# Reshaping a nanobody against NrdI

Our target is the protein NrdI: MIDTLIVFDSFTGNVKRFIEKTGLKAVQIKEGLIVREPFVLVTYTTGFGKVSESTAKFLNRGNFMNMKAVASSGNMNWGIDLFAKSGDIISQKYNVPLLLKFENDGMKSDVEEFLHKMKGLGVS

We start from this nanobody, numbered sequentially along its chain: QLQLVESGGGLVQAGGSLRLSCTASGSSNIMGWFRQGPGKEREFVAYIITSDGSTYYADSVKGRFTISRDNAKNTLYLQMNSLKSEDTAVYYCAAKGKRLLVPAVWGKGTRVTVSS

Computed backbone of the complex, before any changes:
Amino acid sequence: MIDTLIVFDSFTGNVKRFIEKTGLKAVQIKEGLIVREPFVLVTYTTGFGKVSESTAKFLNRGNFMNMKAVASSGNMNWGIDLFAKSGDIISQKYNVPLLLKFENDGMKSDVEEFLHKMKGLGVS
Amino acid sequence: QLQLVESGGGLVQAGGSLRLSCTASGSSNIMGWFRQGPGKEREFVAYIITSDGSTYYADSVKGRFTISRDNAKNTLYLQMNSLKSEDTAVYYCAAKGKRLLVPAVWGKGTRVTVSS
């Protein structure tokens, strides 16, 4: 049983649909959100492979102290160098594992891999 | 349970210096300083990774603030130099332990007021 909270950011609905496929407990980033329990971040990538402003503000508020890992959505139309690069940036800046990159709202195999990785974070 | 106690806040003139302290009751992986100014959201100031001493700073404080840690005393410091009125805030210490399911812990804060 996976009990770790997912915190996600979604602009076009892709990440939201991915999260819905997992069936896991999740909360969407909103202005002012404070998360007081351990969580995994799932976010999207903006143009030129960047972290979204809403995700950056959320983490900058101090929420990154409870972040255990990150996963990111992207679009391969930006090429391999920029694909889902927000996850790499966040993983490096905050020293947390990058669990998964997926395209758009993810395939069934992406959901299965994400769930596998979530169990691998430990006690769930 | 990890507990954090901040001290060192006060009133200081612009251009002046102040040193904040935060004593932790146990070991942690990451310790950091955050601040919340009047009418603003809490924001990151600086953090340190305790295992290797790596430090990271918000752009607004780079070159003026220095985070450091006394490993023997589990005490985190923030040396604040060249203070500006925009540095006025309640400063919070935060720490994250090694245990996966244990949330990060926050101090109650210490107030810094920079007058011109």
């Amino acid at each position: 049983m996976i009990d770790t909270l997912i915190v996600f950011d979604s602009f076009t609905g892709n990440v939201k649909r991915f999260i819905e496929k997992t069936g896991l407990k999740a909360v969407q980033i909103k202005e002012g959100l404070i998360v007081r329990e351990p969580f995994v971040l799932v976010t999207y990538t903006t143009g030129f492979g960047k972290v979204s402003e809403s995700t950056a503000k959320f983490l900058n508020r101090g929420n990154f102290m409870n972040m255990k890992a990150v996963a990111s959505s992207g679009n391969m139309n930006w090429g391999i160098d920029l694909f889902a690069k927000s996850g790499d940036i966040i993983s490096q800046k905050y020293n947390v594992p990058l669990l998964l990159k997926f395209e758009n709202d993810g395939m069934k195999s992406d959901v299965e891999e994400f769930l596998h990785k979530m169990k691998g974070l430990g006690v769930s | 349970q990890l507990q954090l106690v901040e001290s060192g806040g006060g009133l200081v003139q612009a251009g002046g210096s102040l040193r904040l302290s935060c004593t932790a009751s146990g070991s942690s992986n990451i310790m950091g300083w955050f601040r919340q100014g009047p009418g603003k959201e809490r924001e990151f100031v600086a953090y340190i990774i305790t295992s290797d001493g790596s430090t990271y700073y918000a752009d607004s404080v780079k070159g003026r603030f220095t985070i450091s840690r006394d490993n023997a005393k589990n005490t985190l410091y923030l040396q604040m130099n060249s203070l500006k009125s925009e540095d006025t805030a309640v400063y919070y210490c935060a720490a994250k332990g090694k245990r996966l399911l244990v949330p990060a812990v926050w101090g109650k804060g210490t107030r810094v007021t920079v007058s011109s």

Every structure and binding change here is a model's prediction, not a laboratory measurement.

## 1. Positions 95 and 96

We begin in the nanobody's third binding loop, CDR3, changing alanine 95 to leucine and lysine 96 to phenylalanine. The model finds this variant far less likely to bind. Originally, Lys96 lies against the target's Met65 and hydrogen bonds to its Met67 backbone, while Ala95 grazes Met65. With two bulky replacements, no reliable arrangement emerges, so crowding is only a guess.

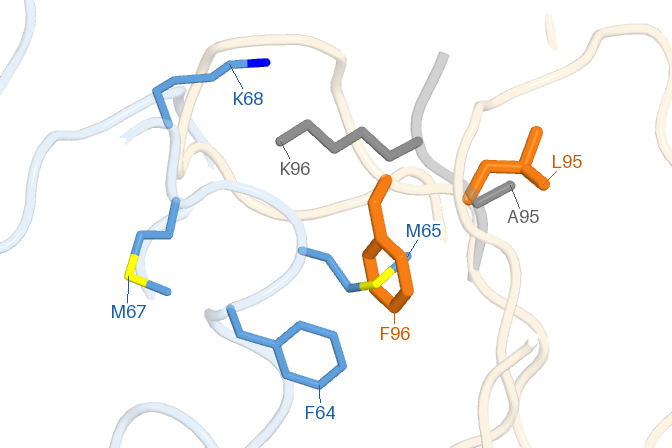
Alanine 95 to leucine and lysine 96 to phenylalanine, overlaid on the earlier pose, with old side chains gray, new ones orange, and target residues including Met65 and Met67 blue. These views use one predicted model apiece and draw its polar contacts as dashes; the description keeps to bonds found in a majority of the models.

## 2. Position 100

Further along that loop, take leucine 100 to valine. The predicted chance of binding hardly moves. Both residues rest against the target's Lys68 and hydrogen bond to it through their own backbone, so a smaller hydrophobic side chain seems sufficient. The starting sequence remains our working design.

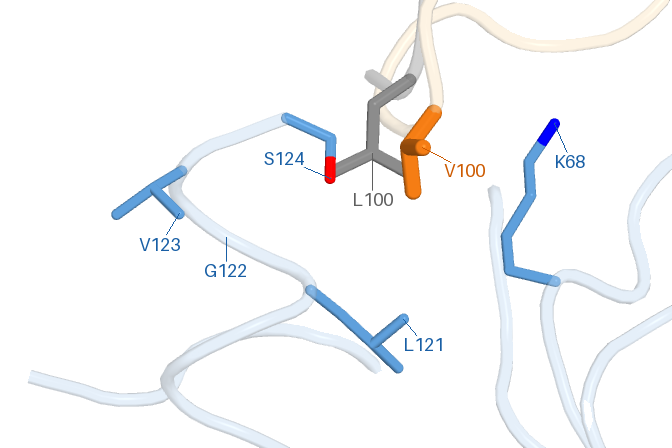
Leucine 100 to valine, near target Lys68 and Leu121.

## 3. Positions 47 and 100

Now pair tyrosine 47 to glutamine with leucine 100 to asparagine. Binding becomes much less likely, by the model. Tyr47, just before CDR2, normally covers the target's Phe64 and hydrogen bonds to its Lys93 backbone. Losing that ring may be costly, but the variant cannot be placed reliably, and either mutation could be responsible.

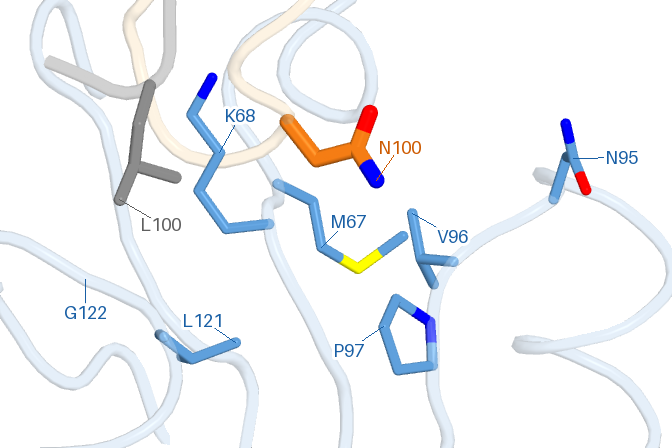
Leucine 100 to asparagine, overlaid on the earlier pose near target Met67 and Lys68.

## 4. Position 96

What about lysine 96 to aspartate alone? The model rates it less likely to bind. Since Lys96 sits near the target's positive Lys68, you might expect an acid to help. Aspartate still touches target Met65, but the bond to the Met67 backbone disappears, as does the one from our Leu100 to Lys68. Perhaps this position prefers a long, basic side chain.

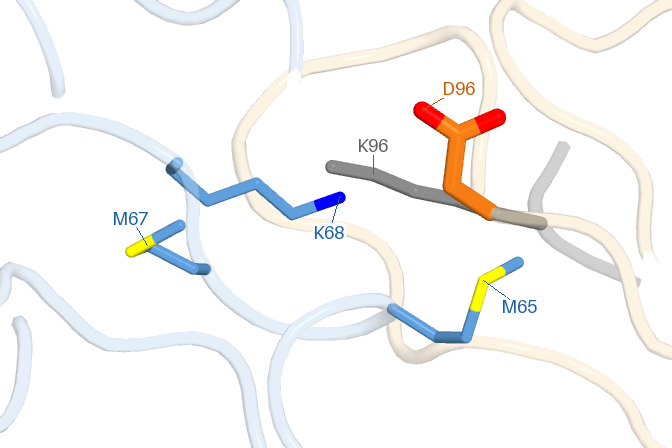
Lysine 96 to aspartate, with target Met65, Met67 and Lys68.

## 5. Position 104

Near the end of CDR3 comes alanine 104 to serine, and the predicted likelihood of binding falls sharply. Serine keeps alanine's contact with target Met65 and its backbone bond to target Asn66, even adding a hydrogen bond to Asn66. These contacts don't explain the loss, but notice that an extra hydrogen bond guarantees nothing.

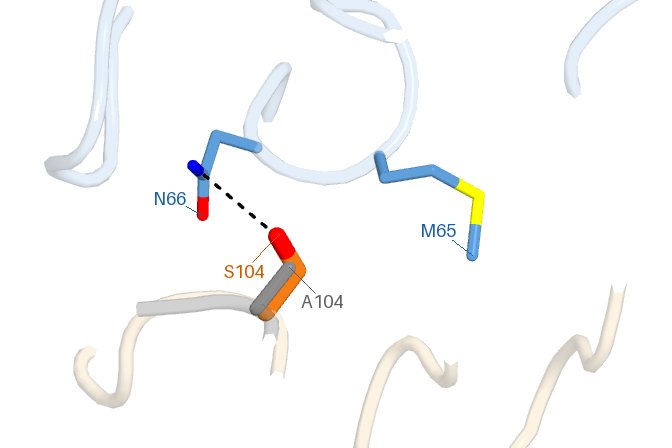
Alanine 104 to serine, beside target Met65 and Asn66.

## 6. Positions 100 and 103

Next, leucine 100 to isoleucine joins proline 103 to glutamine. This variant is modelled as less likely to bind. Ile100 touches the target's Lys68 and Leu121 but lacks the backbone bond to Lys68. Where proline nestles against target Glu37 and Pro38, glutamine only skims the surface. Proline's rigid ring may help shape the loop, though we cannot separate the mutations.

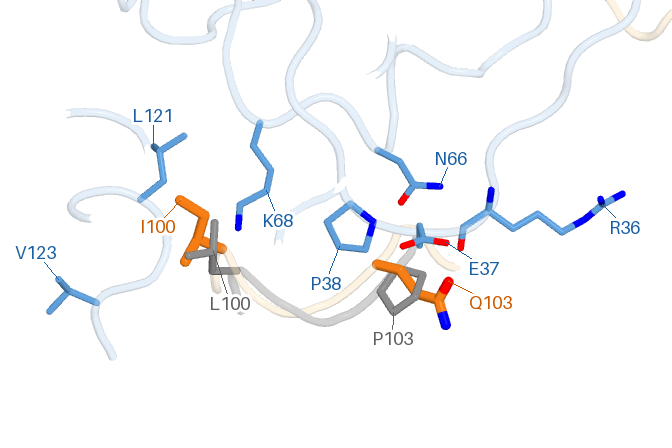
Leucine 100 to isoleucine and proline 103 to glutamine, with target Glu37, Pro38 and Lys68.

## 7. Positions 47 and 100

Here we have tyrosine 47 to isoleucine with leucine 100 to glutamine. According to the model, binding is far less likely. No dependable pose remains to compare with the old contacts at target Phe64, Lys93 and Lys68. Hydrophobicity alone may not replace tyrosine, although the glutamine could also contribute.

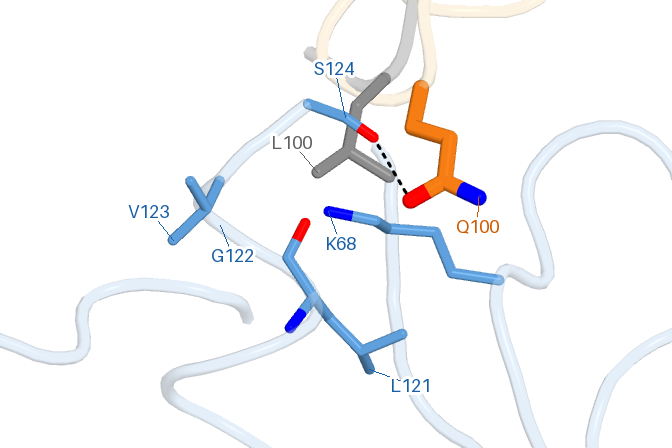
Leucine 100 to glutamine, near target Lys68 and Leu121.

## 8. Position 101

One step along CDR3, we change leucine 101 to asparagine. The model judges this variant more likely to bind. Leucine merely brushes the target's Pro38 and Val123, whereas asparagine hydrogen bonds to its Lys68 and the backbone of its terminal Ser124. An amide apparently suits these polar neighbours, even though our Leu100 loses its backbone bond. This becomes the working design.

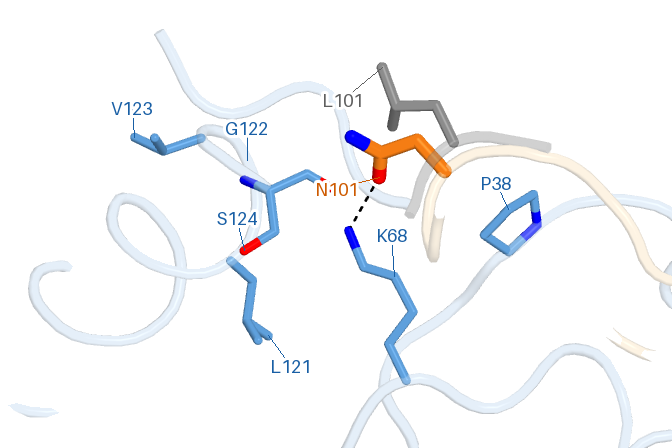
Leucine 101 to asparagine, with target Pro38, Lys68 and Ser124.

## 9. Positions 30 and 100

Onto that we add isoleucine 30 to tryptophan, in CDR1, and leucine 100 to aspartate. The result is predicted to be much less likely to bind. Beforehand, Ile30 leans on target Met65 and Leu100 on target Lys68; afterwards, the placement is uncertain. Tryptophan may be too large, or aspartate a poor substitute for leucine's hydrocarbon surface.

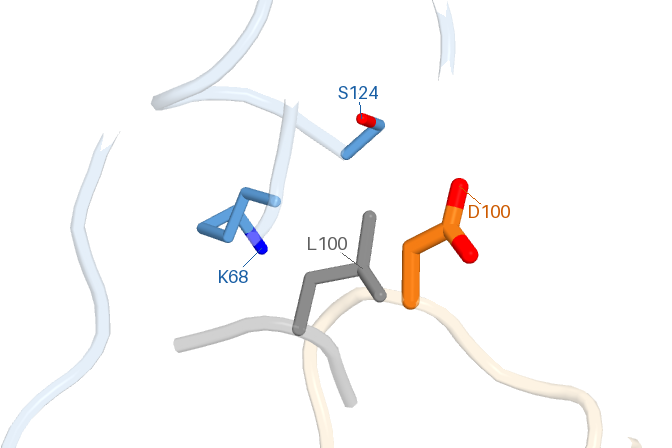
Leucine 100 to aspartate, near target Lys68 and Ser124.

## 10. Positions 96 and 102

Consider lysine 96 to arginine with valine 102 to isoleucine. Together they make binding more likely in the model. Arginine stays against target Met65 and trades the Met67 bond for bonds to the target backbone at Phe64, Tyr94 and Asn95, a role suited to its broad, hydrogen-donating tip. Ile102, like valine, scarcely reaches target Pro38. We carry both forward without knowing which matters.

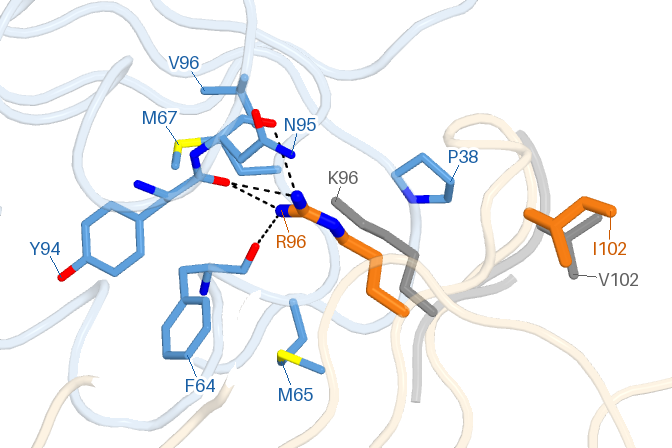
Lysine 96 to arginine and valine 102 to isoleucine, with target Pro38, Phe64, Met65, Tyr94 and Asn95.

## 11. Positions 47 and 103

Now try tyrosine 47 to tryptophan and proline 103 to glutamate. The computed chance of binding drops steeply. Tryptophan retains contact with target Phe64 and Tyr94 but loses the bond to the Lys93 backbone. Glutamate, like proline, touches target Pro38, but may clash in charge with neighbouring Glu37. Either could account for the drop.

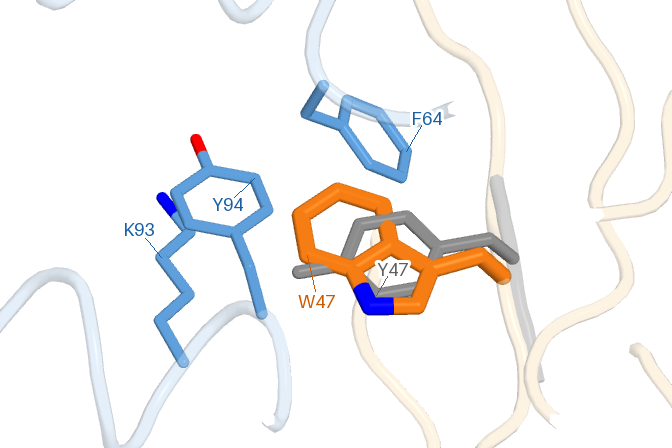
Tyrosine 47 to tryptophan, with target Phe64, Lys93 and Tyr94.

## 12. Positions 47 and 100

With tyrosine 47 to phenylalanine and leucine 100 to serine, the nanobody is less likely to bind, by the model. The ring still meets target Phe64 and Tyr94, and serine still meets target Lys68. Without the hydroxyl, however, the bond to the target's Lys93 backbone is gone. That suggests the hydroxyl matters, though the serine clouds the comparison.

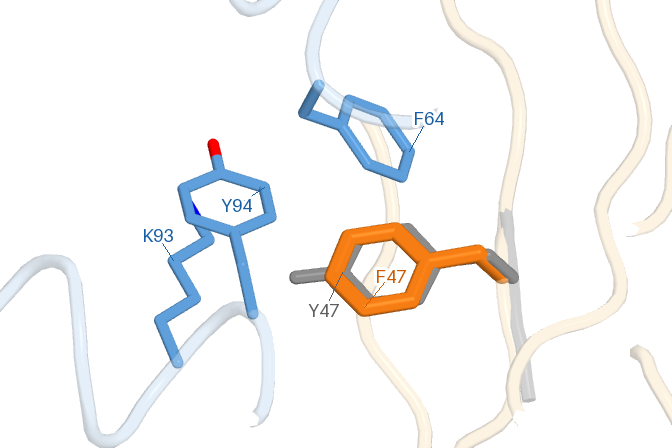
Tyrosine 47 to phenylalanine, with target Phe64, Lys93 and Tyr94.

## 13. Positions 30 and 99

Next come isoleucine 30 to lysine and, in CDR3, arginine 99 to asparagine. The predicted likelihood of binding rises. Isoleucine lies against target Phe64, Met65 and Tyr94; lysine instead donates a hydrogen bond to the Tyr94 backbone. Asn99 just grazes target Ser124, where arginine has no consistent partner.

Meanwhile, our Arg96 leaves the Phe64 and Tyr94 backbones for that of Met65, and our Phe44 and Ala94 regain contact with Phe64 and Met65, respectively. The benefit may lie in this wider rearrangement. Both mutations enter the working design.

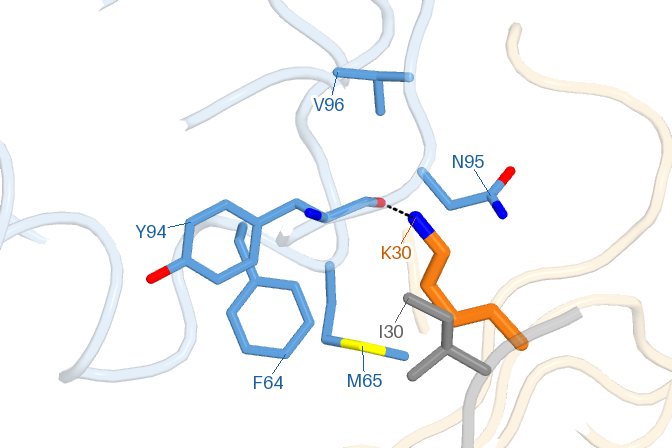
Isoleucine 30 to lysine, with target Phe64, Met65 and Tyr94.

## 14. Positions 49 and 100

We turn to isoleucine 49 to serine, in CDR2, with leucine 100 to asparagine. The model considers binding less likely. Serine replaces isoleucine's packing against target Asn95 with a hydrogen bond, and our Ser51 bonds there too, while Asn100 stays against target Lys68. Possibly the new bonds fail to repay the lost hydrophobic surface.

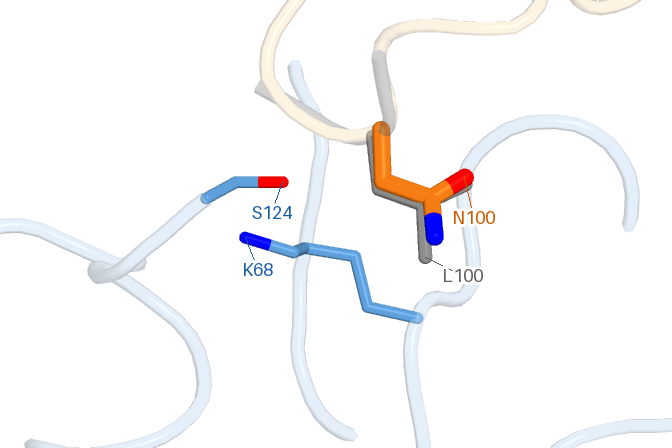
Leucine 100 to asparagine, near target Lys68 and Ser124.

## 15. Positions 30 and 94

Take lysine 30 to valine with alanine 94 to aspartate, at the base of CDR3. This pair leaves the nanobody far less likely to bind in the prediction, and without a trustworthy pose. Valine's side chain cannot make lysine's bond to target Tyr94. And since our Ala94 sits against target Met65, aspartate may bury a charge there.

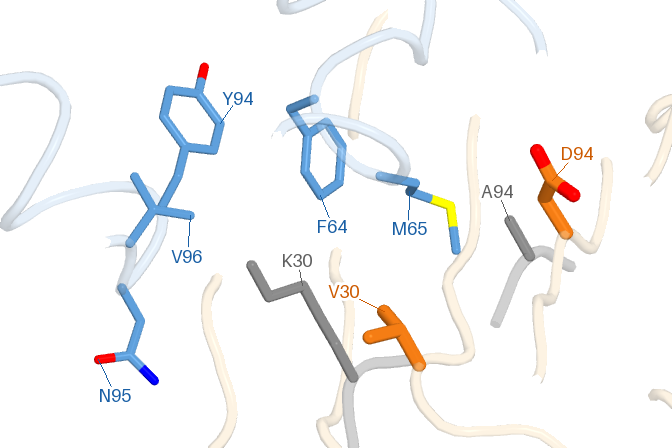
Lysine 30 to valine and alanine 94 to aspartate, with target Phe64, Met65 and Tyr94.

## 16. Positions 96 and 102

Now change arginine 96 to lysine and isoleucine 102 to lysine. By the model, binding is about as likely as before. Lys96 loses arginine's bonds to the target's Met65 and Asn66 backbones, and position 102 remains only loosely near target Pro38. The contacts don't explain why this costs so little, which cautions us against calling arginine essential. We keep the working design.

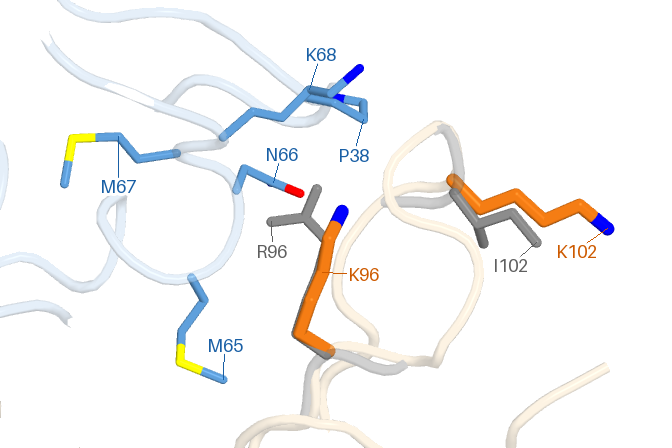
Arginine 96 to lysine and isoleucine 102 to lysine, with target Pro38, Met65 and Asn66.

## What NrdI wants from a binder

The best design is variant 13, predicted to be far more likely to bind than the start. It carries Lys30, Arg96, Asn99, Asn101 and Ile102: QLQLVESGGGLVQAGGSLRLSCTASGSSNKMGWFRQGPGKEREFVAYIITSDGSTYYADSVKGRFTISRDNAKNTLYLQMNSLKSEDTAVYYCAARGKNLNIPAVWGKGTRVTVSS

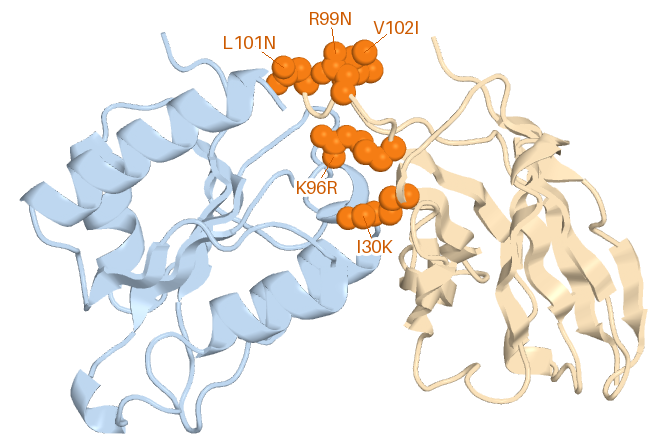
The final complex, with the target pale blue, the nanobody pale orange and the changed side chains as orange spheres.

The predictions favor a binder that surrounds the target's Gly62, Phe64 and Met65 with aromatic side chains, here Phe34, Phe44, Tyr47 and Trp106, and small ones, Ala94 and Ala104. Alongside, the binder's Glu41 forms a salt bridge with target Arg61. Of these, positions 34, 41, 44 and 106 are never varied, so their support is purely structural.

Around that core, the model favors hydrogen bond donors on the binder: tyrosine at 47, lysine at 30 and a long basic residue at 96, all near target backbone. Asparagine at 101, facing target Lys68, is the only gain traced to a single mutation. Leucine or valine suits position 100, and proline appears preferable at 103.

The predictions argue most directly against aspartate at 96 and serine at 104. From paired mutations, they also caution against replacing Tyr47 or Ile49, adding bulky rings at 30 or 96, and putting a charge at 94.